The target was a neocarzinostatin family protein from Micromonosporaceae.

Its sequence: MSLSRHFRRVLTAAVVMTATAVTTAAPAFAAAVIPLSWTASYAGAQAGGTATYTQDPFGITRTTTVKGVIKTGSGSGCFHAVIDAQGTSWTSPATCSGETAQSFLTTFQAVSIGRVPTVRLCSAAGTSACGTAVPLW

The starting binder: SRAEALLANYNTLKIKFDRETEEFLYPLGDGSSGRYDRFSFAELRRVVLENGSMTPAEFDEFRAMFQ

Predicted structure:
Amino acid sequence: MSLSRHFRRVLTAAVVMTATAVTTAAPAFAAAVIPLSWTASYAGAQAGGTATYTQDPFGITRTTTVKGVIKTGSGSGCFHAVIDAQGTSWTSPATCSGETAQSFLTTFQAVSIGRVPTVRLCSAAGTSACGTAVPLW
Amino acid sequence: SRAEALLANYNTLKIKFDRETEEFLYPLGDGSSGRYDRFSFAELRRVVLENGSMTPAEFDEFRAMFQ
Repeated sequence: MSLSRHFRRVLTAAVVMTATAVTTAAPAFAAAVIPLSWTASYAGAQAGGTATYTQDPFGITRTTTVKGVIKTGSGSGCFHAVIDAQGTSWTSPATCSGETAQSFLTTFQAVSIGRVPTVRLCSAAGTSACGTAVPLW
Repeated sequence: SRAEALLANYNTLKIKFDRETEEFLYPLGDGSSGRYDRFSFAELRRVVLENGSMTPAEFDEFRAMFQ
């Protein structure tokens, strides 16, 4: 009876198909990233927008683009957004009370392993007091 | 090999290695300030494995290049 030989061949073929399915798992490192929505507040003003990034082939660095708008709301005086990207600081143009809300855009590179980049809304005058820092990833 | 590709990427990113602490040094800004973020082999391994860009065996080959 050669039934065991046919059964062995069927099982071997099934194992090969299973192994093939495992070896075809797609890497995740090049995928487009859904934009992160963020909001930051200080002293009656608000800023909000999005952050997106791309990665190098191994996922070690993230090139991050931040878009946002500052609305002074009930705040008085001038405000700007401050981004801290692992020791590098970027400051948006100021928006003052009574001005039309204006957008800003900036791009930076940061290490995916390091401290998470943040944005905060700050007074643009005097002591430069700020609200709570908000993660951009 | 994937290990050689990671080393090439490492050099392109200007990442340095501190042999006494076994940490990688990523230059902040343009690198002229002498300031660095630091990360370990364990942290790097986690990133490249979770990214799906390397297997454990390929990472071990990469680590062996620093012995």

All structures and effects on binding described here were inferred by computation, not observed in experiments.

The first round made the change Asn9→Asp in the binder's first helix, where the asparagine hydrogen-bonded to the target's Asp56 and lay against its Phe58. The predicted effect was strongly negative, and the starting design remained the reference, the best design so far and the basis for the next change. The variant could not be placed reliably on the target. Aspartate resembles asparagine in shape, but it probably replaced a hydrogen-bond donor with a charge that repelled Asp56.

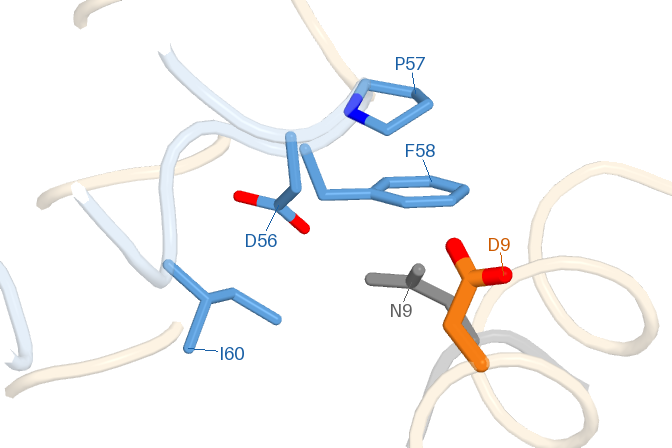
Asn9→Asp laid onto the earlier pose, with the old side chain gray, the new one orange, and target Asp56, Pro57, Phe58 and Ile60 blue. Dashes in these pictures mark polar contacts in a single prediction; the description keeps to bonds found in a majority of the models.

Next came Arg2→Met, near the start of that helix, where the arginine also touched the target's Phe58. This was predicted to diminish binding. No dependable arrangement of the two chains emerged, so the contacts offered no explanation.

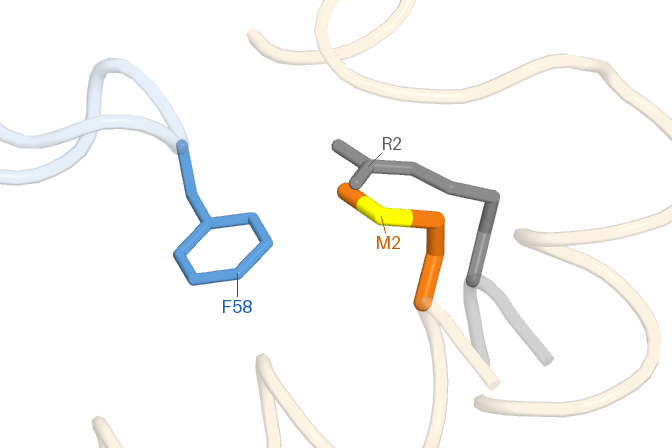
Arg2→Met beside target Phe58.

Round three tried Tyr10→Leu, at a first-helix position that had no consistent contact with the target. The modelled interface improved greatly, and this variant became the reference. Leucine packed against the target's Ile60, suggesting that a compact, nonpolar side chain could settle where the larger tyrosine could not.

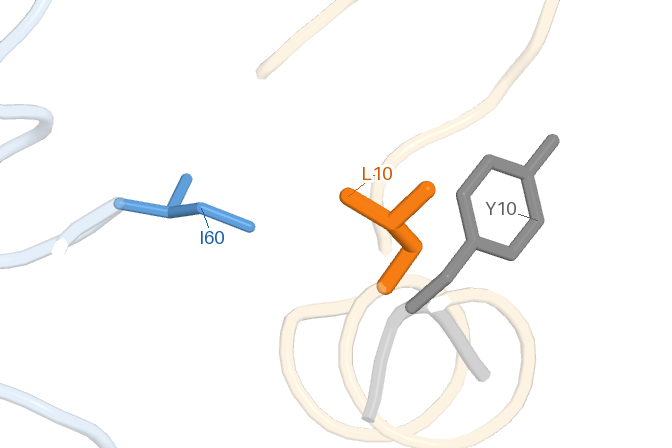
Tyr10→Leu beside target Ile60.

With Leu10 in place, Leu6→Val shortened another of the first-helix residues resting on the target's Phe58. The change was predicted to destabilize the complex. Valine only grazed target Phe58, Gly59 and Ile60, the binder shifted, and its Asn9 traded the hydrogen bond to target Asp56 for one to the backbone of Ile60. Valine probably lacked the reach to hold the helix in place.

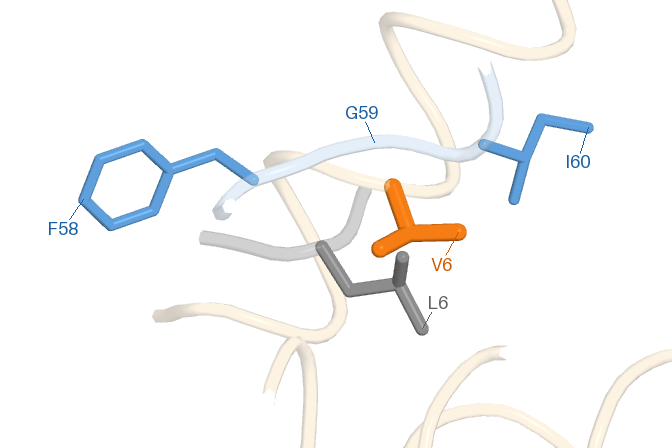
Leu6→Val with target Phe58, Gly59 and Ile60.

Leu6→Gln put a polar side chain at that same contact with target Phe58. Here the modelled interface deteriorated sharply. The binder found no convincing placement, perhaps because an amide is costly to bury against a nonpolar surface without hydrogen-bond partners.

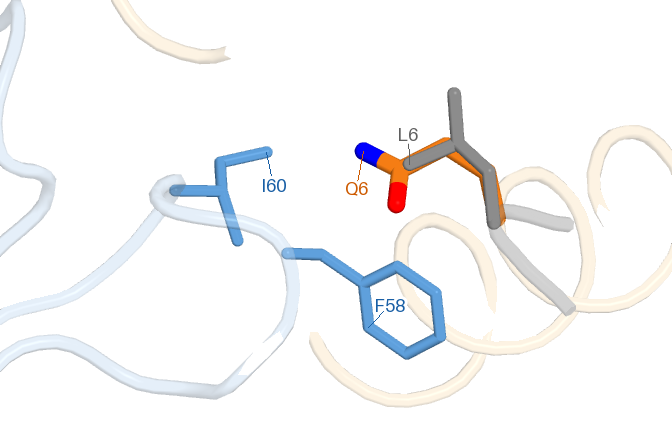
Leu6→Gln with target Phe58 and Ile60.

Round six moved to the binder's third strand with Phe39→Val, removing a ring that spanned the target's Val111 and Ile113. The predicted effect was negative. Valine kept Ile113 but lost Val111, so it probably covered too little of this hydrophobic patch, although contacts also rearranged elsewhere.

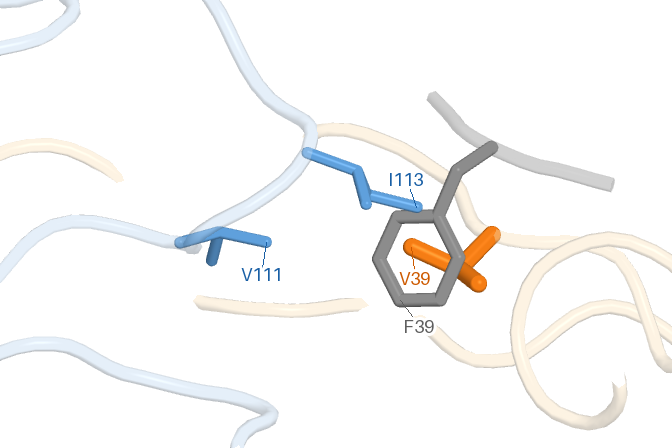
Phe39→Val with target Val111 and Ile113.

Back in the first helix, Leu10→Phe enlarged the residue lying against target Ile60. It was predicted to diminish binding. Phenylalanine still reached Ile60, but binder Leu13 lost that contact, while binder Val47 and Val48 came away from target Gly59 and Phe58, respectively. Taken with the tyrosine result, this suggested that an aromatic ring fitted poorly among its neighbours here.

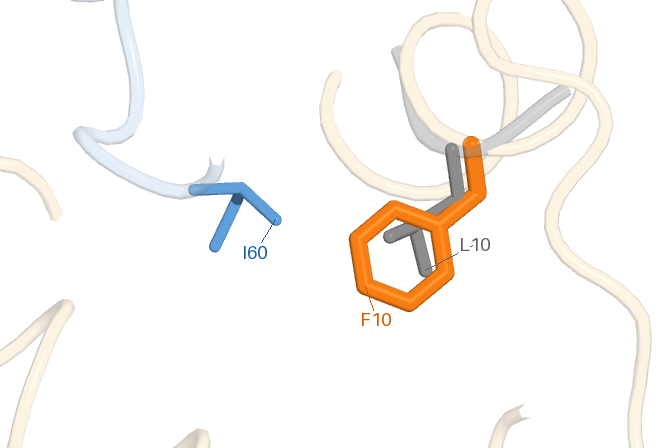
Leu10→Phe near target Ile60, with the old binder laid onto the new pose.

Round eight, Ile15→Lys, concerned a binder loop residue that merely brushed the target's Ile60. The change was predicted to destabilize the complex severely, and no trustworthy bound arrangement was found. Losing so faint a contact hardly explained that. A charge may have been unwelcome in these nonpolar surroundings, or the isoleucine may have supported the binder's own fold.

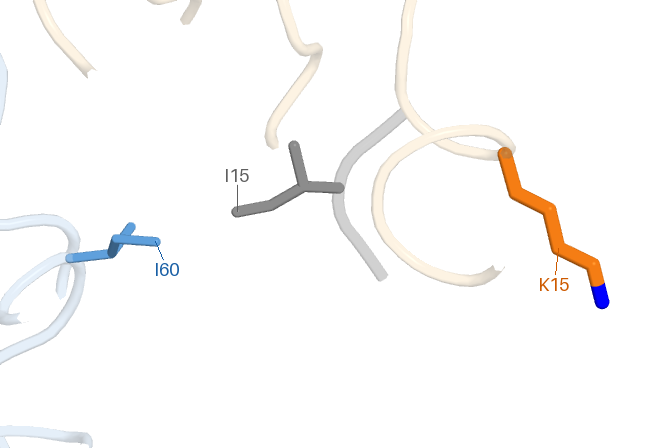
Ile15→Lys laid onto the earlier pose, near target Ile60.

Leu6→Trp then exchanged the leucine beside target Phe58 for a double ring. The predicted effect was heavily negative. Tryptophan touched target Phe58, Gly59 and Ile60, but the binder moved: its Ala5 and Asn9 left Phe58, and Asn9 lost its bond to target Asp56. The extra bulk seemed to win local contacts at the expense of the helix's overall fit. Leucine had now outranked a smaller, a polar and a larger residue.

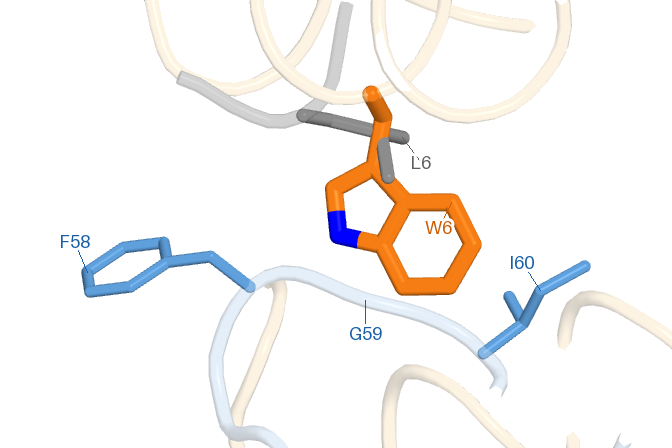
Leu6→Trp with target Phe58, Gly59 and Ile60.

In the binder's second helix, Glu43→Asp shortened an acidic side chain that leaned on target Ile113. Predicted binding was essentially unchanged, and the reference kept glutamate. Aspartate held the same contact, so the extra length appeared dispensable, even though binder Asn51 lost a hydrogen bond to target Gln55.

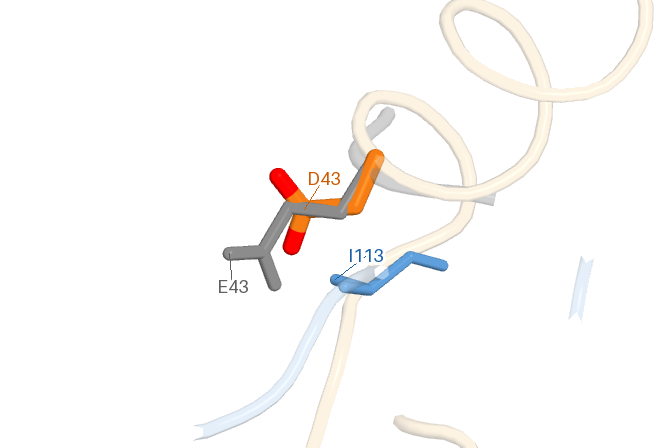
Glu43→Asp beside target Ile113.

Round eleven made Leu28→Val in a binder loop, where leucine met the target's Gln86. The modelled interface neither improved nor deteriorated. Valine only skimmed target Gln86 and Thr88, while binder Asp37 picked up a contact with Gln86. Either the leucine contributed little or the new contact made up for it.

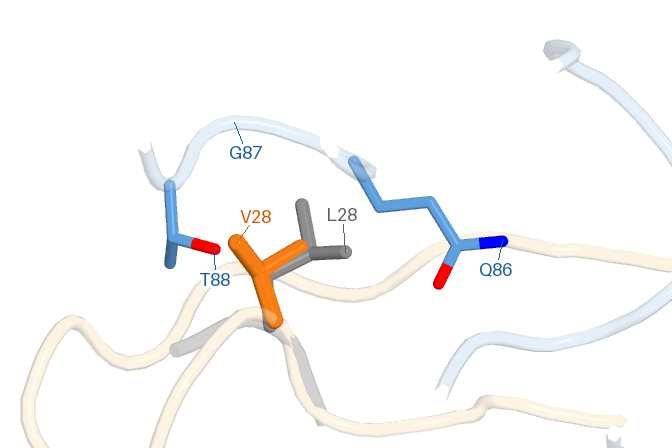
Leu28→Val near target Gln86, Gly87 and Thr88, with the old binder laid onto the new pose.

Leu13→Met altered a first-helix residue that sat against target Ile60 and Thr61. The predicted effect was neutral, so leucine stayed. Methionine preserved both contacts, as suited a nonpolar residue of similar size. Binder Tyr26 gained contacts too, including a hydrogen bond to the backbone of target Arg115, without evident benefit.

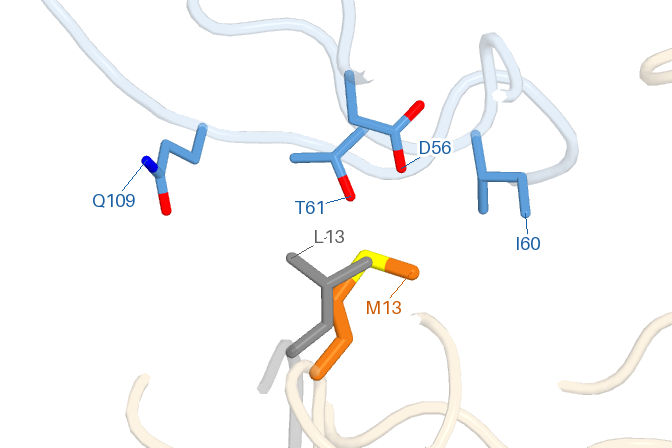
Leu13→Met with target Asp56, Ile60, Thr61 and Gln109.

Ile15→Phe revisited the loop residue at the fringe of target Ile60. It was predicted neither to boost nor to diminish binding, and was not kept. The ring packed on target Ile60 and Val111, and the binder shifted, gaining a backbone hydrogen bond from its Gly29 to target Gln86 but losing those from its Asn51 to target Gln55 and Pro57. Gains and losses may have cancelled. The position seemed to accept nonpolar bulk much more readily than lysine's charge.

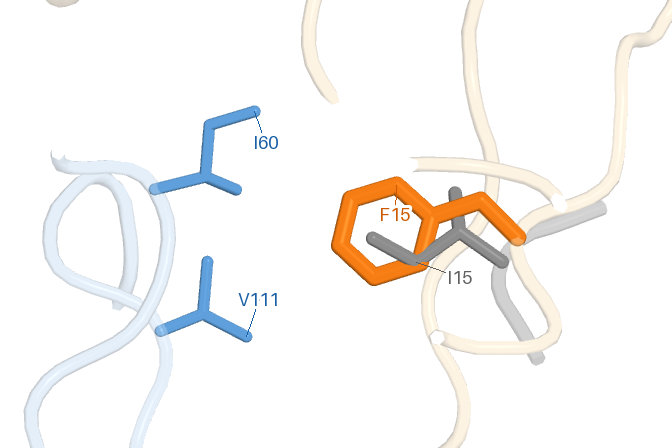
Ile15→Phe with target Ile60 and Val111.

On the binder's second strand, Tyr26→Gln removed a ring that contacted target Val111. The predicted stability of the complex stayed about level, and the reference retained tyrosine. Glutamine still touched Val111, so that contact apparently needed no ring. A new salt bridge between binder Asp37 and target Arg115 may have offset packing lost by binder Leu13 and Glu43.

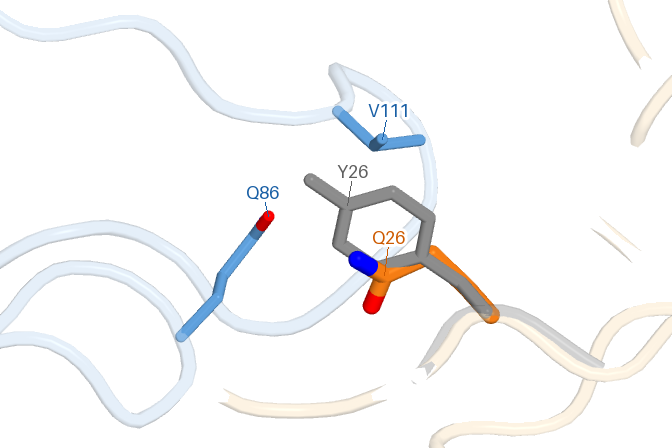
Tyr26→Gln near target Gln86 and Val111, with the old binder laid onto the new pose.

Round fifteen, Asn9→His, returned to the residue that hydrogen-bonded to target Asp56 and touched Phe58. The change was predicted to boost binding, and it joined Leu10 in the reference. Histidine kept both interactions and also packed against Asp56, so its ring probably added surface while still donating a hydrogen bond. Farther away, binder Tyr26 gained contacts with target Gln86, Gly114 and the Arg115 backbone, though the same gains had brought no advantage with Leu13→Met.

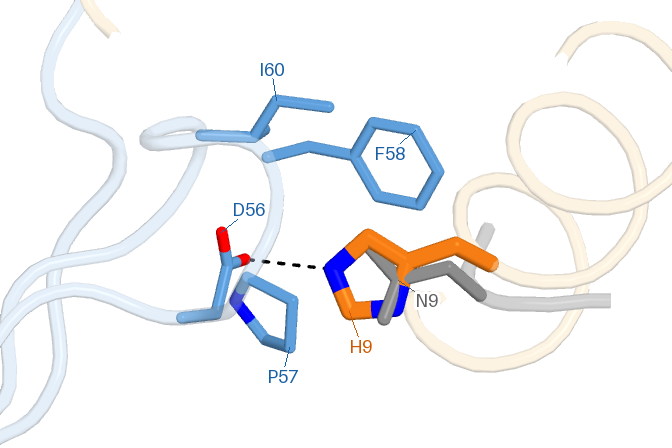
Asn9→His with target Asp56, Pro57, Phe58 and Ile60.

In this reference, Asp37 on the binder's third strand formed a salt bridge with target Arg115, and Asp37→Gln removed its charge. The modelled interface deteriorated. Glutamine made only glancing contact with target Ile113, Gly114 and Arg115, and binder Ala5 and Tyr26 lost packing. The charge pair had probably helped secure this side of the interface.

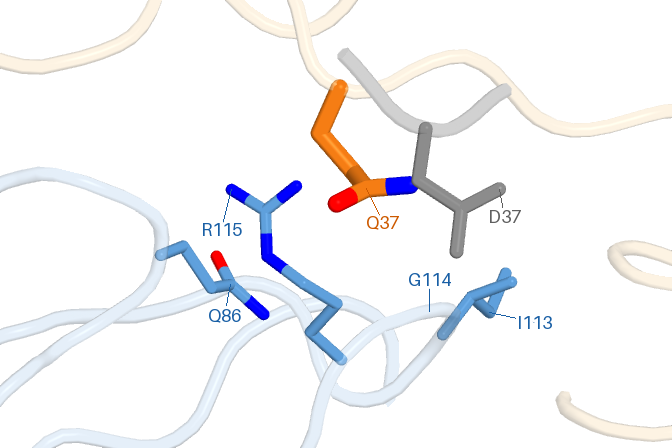
Asp37→Gln with target Gln86, Ile113, Gly114 and Arg115.

His9→Tyr replaced the ring that bonded to target Asp56 and rested on both Asp56 and Phe58. The predicted effect was negligible, and histidine stayed. Tyrosine packed against target Asp56, Phe58 and Ile60, and hydrogen-bonded to Thr61 instead. A polar ring appeared to serve here with either hydrogen-bond partner.

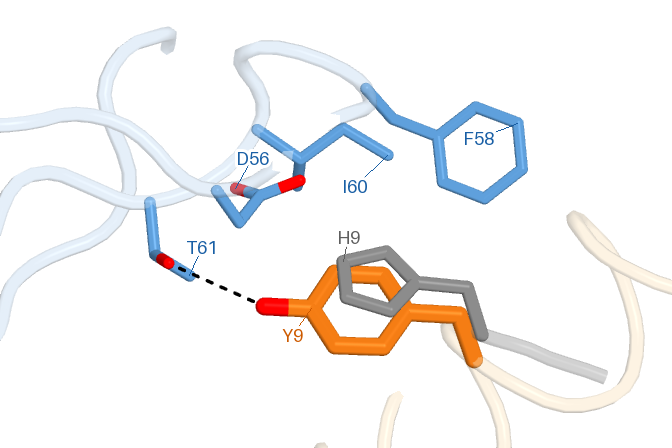
His9→Tyr with target Asp56, Phe58, Ile60 and Thr61.

Asn51→Val changed a second-helix residue lying against target Phe58 and Gly59. Predicted binding remained much the same, and the reference stood. Valine kept only Gly59, while other contacts came and went: binder Ser53, for instance, gained a hydrogen bond to the Phe58 backbone as binder Val48 lost touch with that residue. These small adjustments may have balanced out.

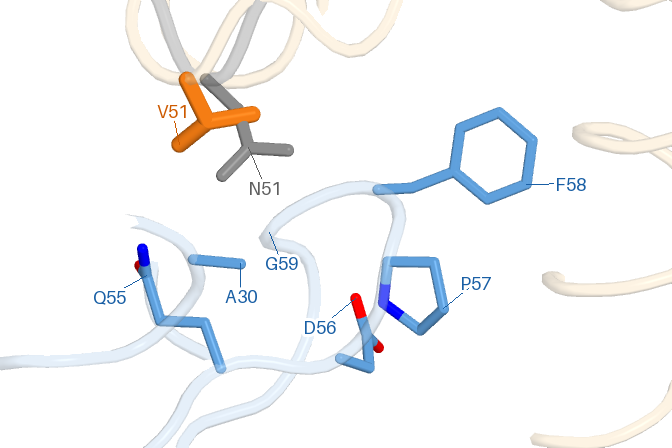
Asn51→Val with target residues including Pro57, Phe58 and Gly59.

The best design overall carried Tyr10→Leu and Asn9→His. Together they were predicted to boost binding greatly over the start, and the interface was modelled with confidence.

Its sequence: SRAEALLAHLNTLKIKFDRETEEFLYPLGDGSSGRYDRFSFAELRRVVLENGSMTPAEFDEFRAMFQ

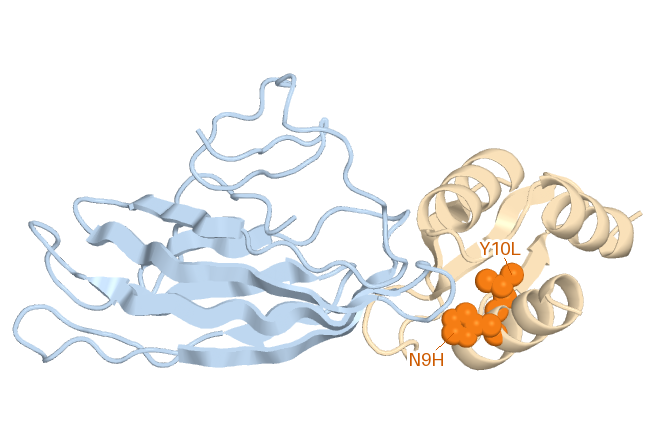
The whole final complex, with the target pale blue, the binder pale orange, and the side chains from Tyr10→Leu and Asn9→His as orange spheres.

So what did this target want from a binder? Above all, the predictions favored a close, largely nonpolar fit around its loop residues Phe58 and Ile60. On the binder, that meant leucine at positions 6 and 10, leucine or methionine at 13, and a hydrophobic residue at 15, with arginine preferred to methionine at 2. Binder position 9, beside target Asp56, did best with a ring able to hydrogen-bond, either histidine or tyrosine. On the third strand, the predictions favored phenylalanine at 39 against target Ile113, and aspartate at 37 to pair with target Arg115. Binder positions 26, 28, 43 and 51 each tolerated the one alternative tried.

The choices to avoid, by the same predictions, were a negative charge at binder position 9, a positive charge at 15, an aromatic ring at 10, a smaller, polar or much bulkier residue at 6, a small side chain at 39, and loss of the charge at 37.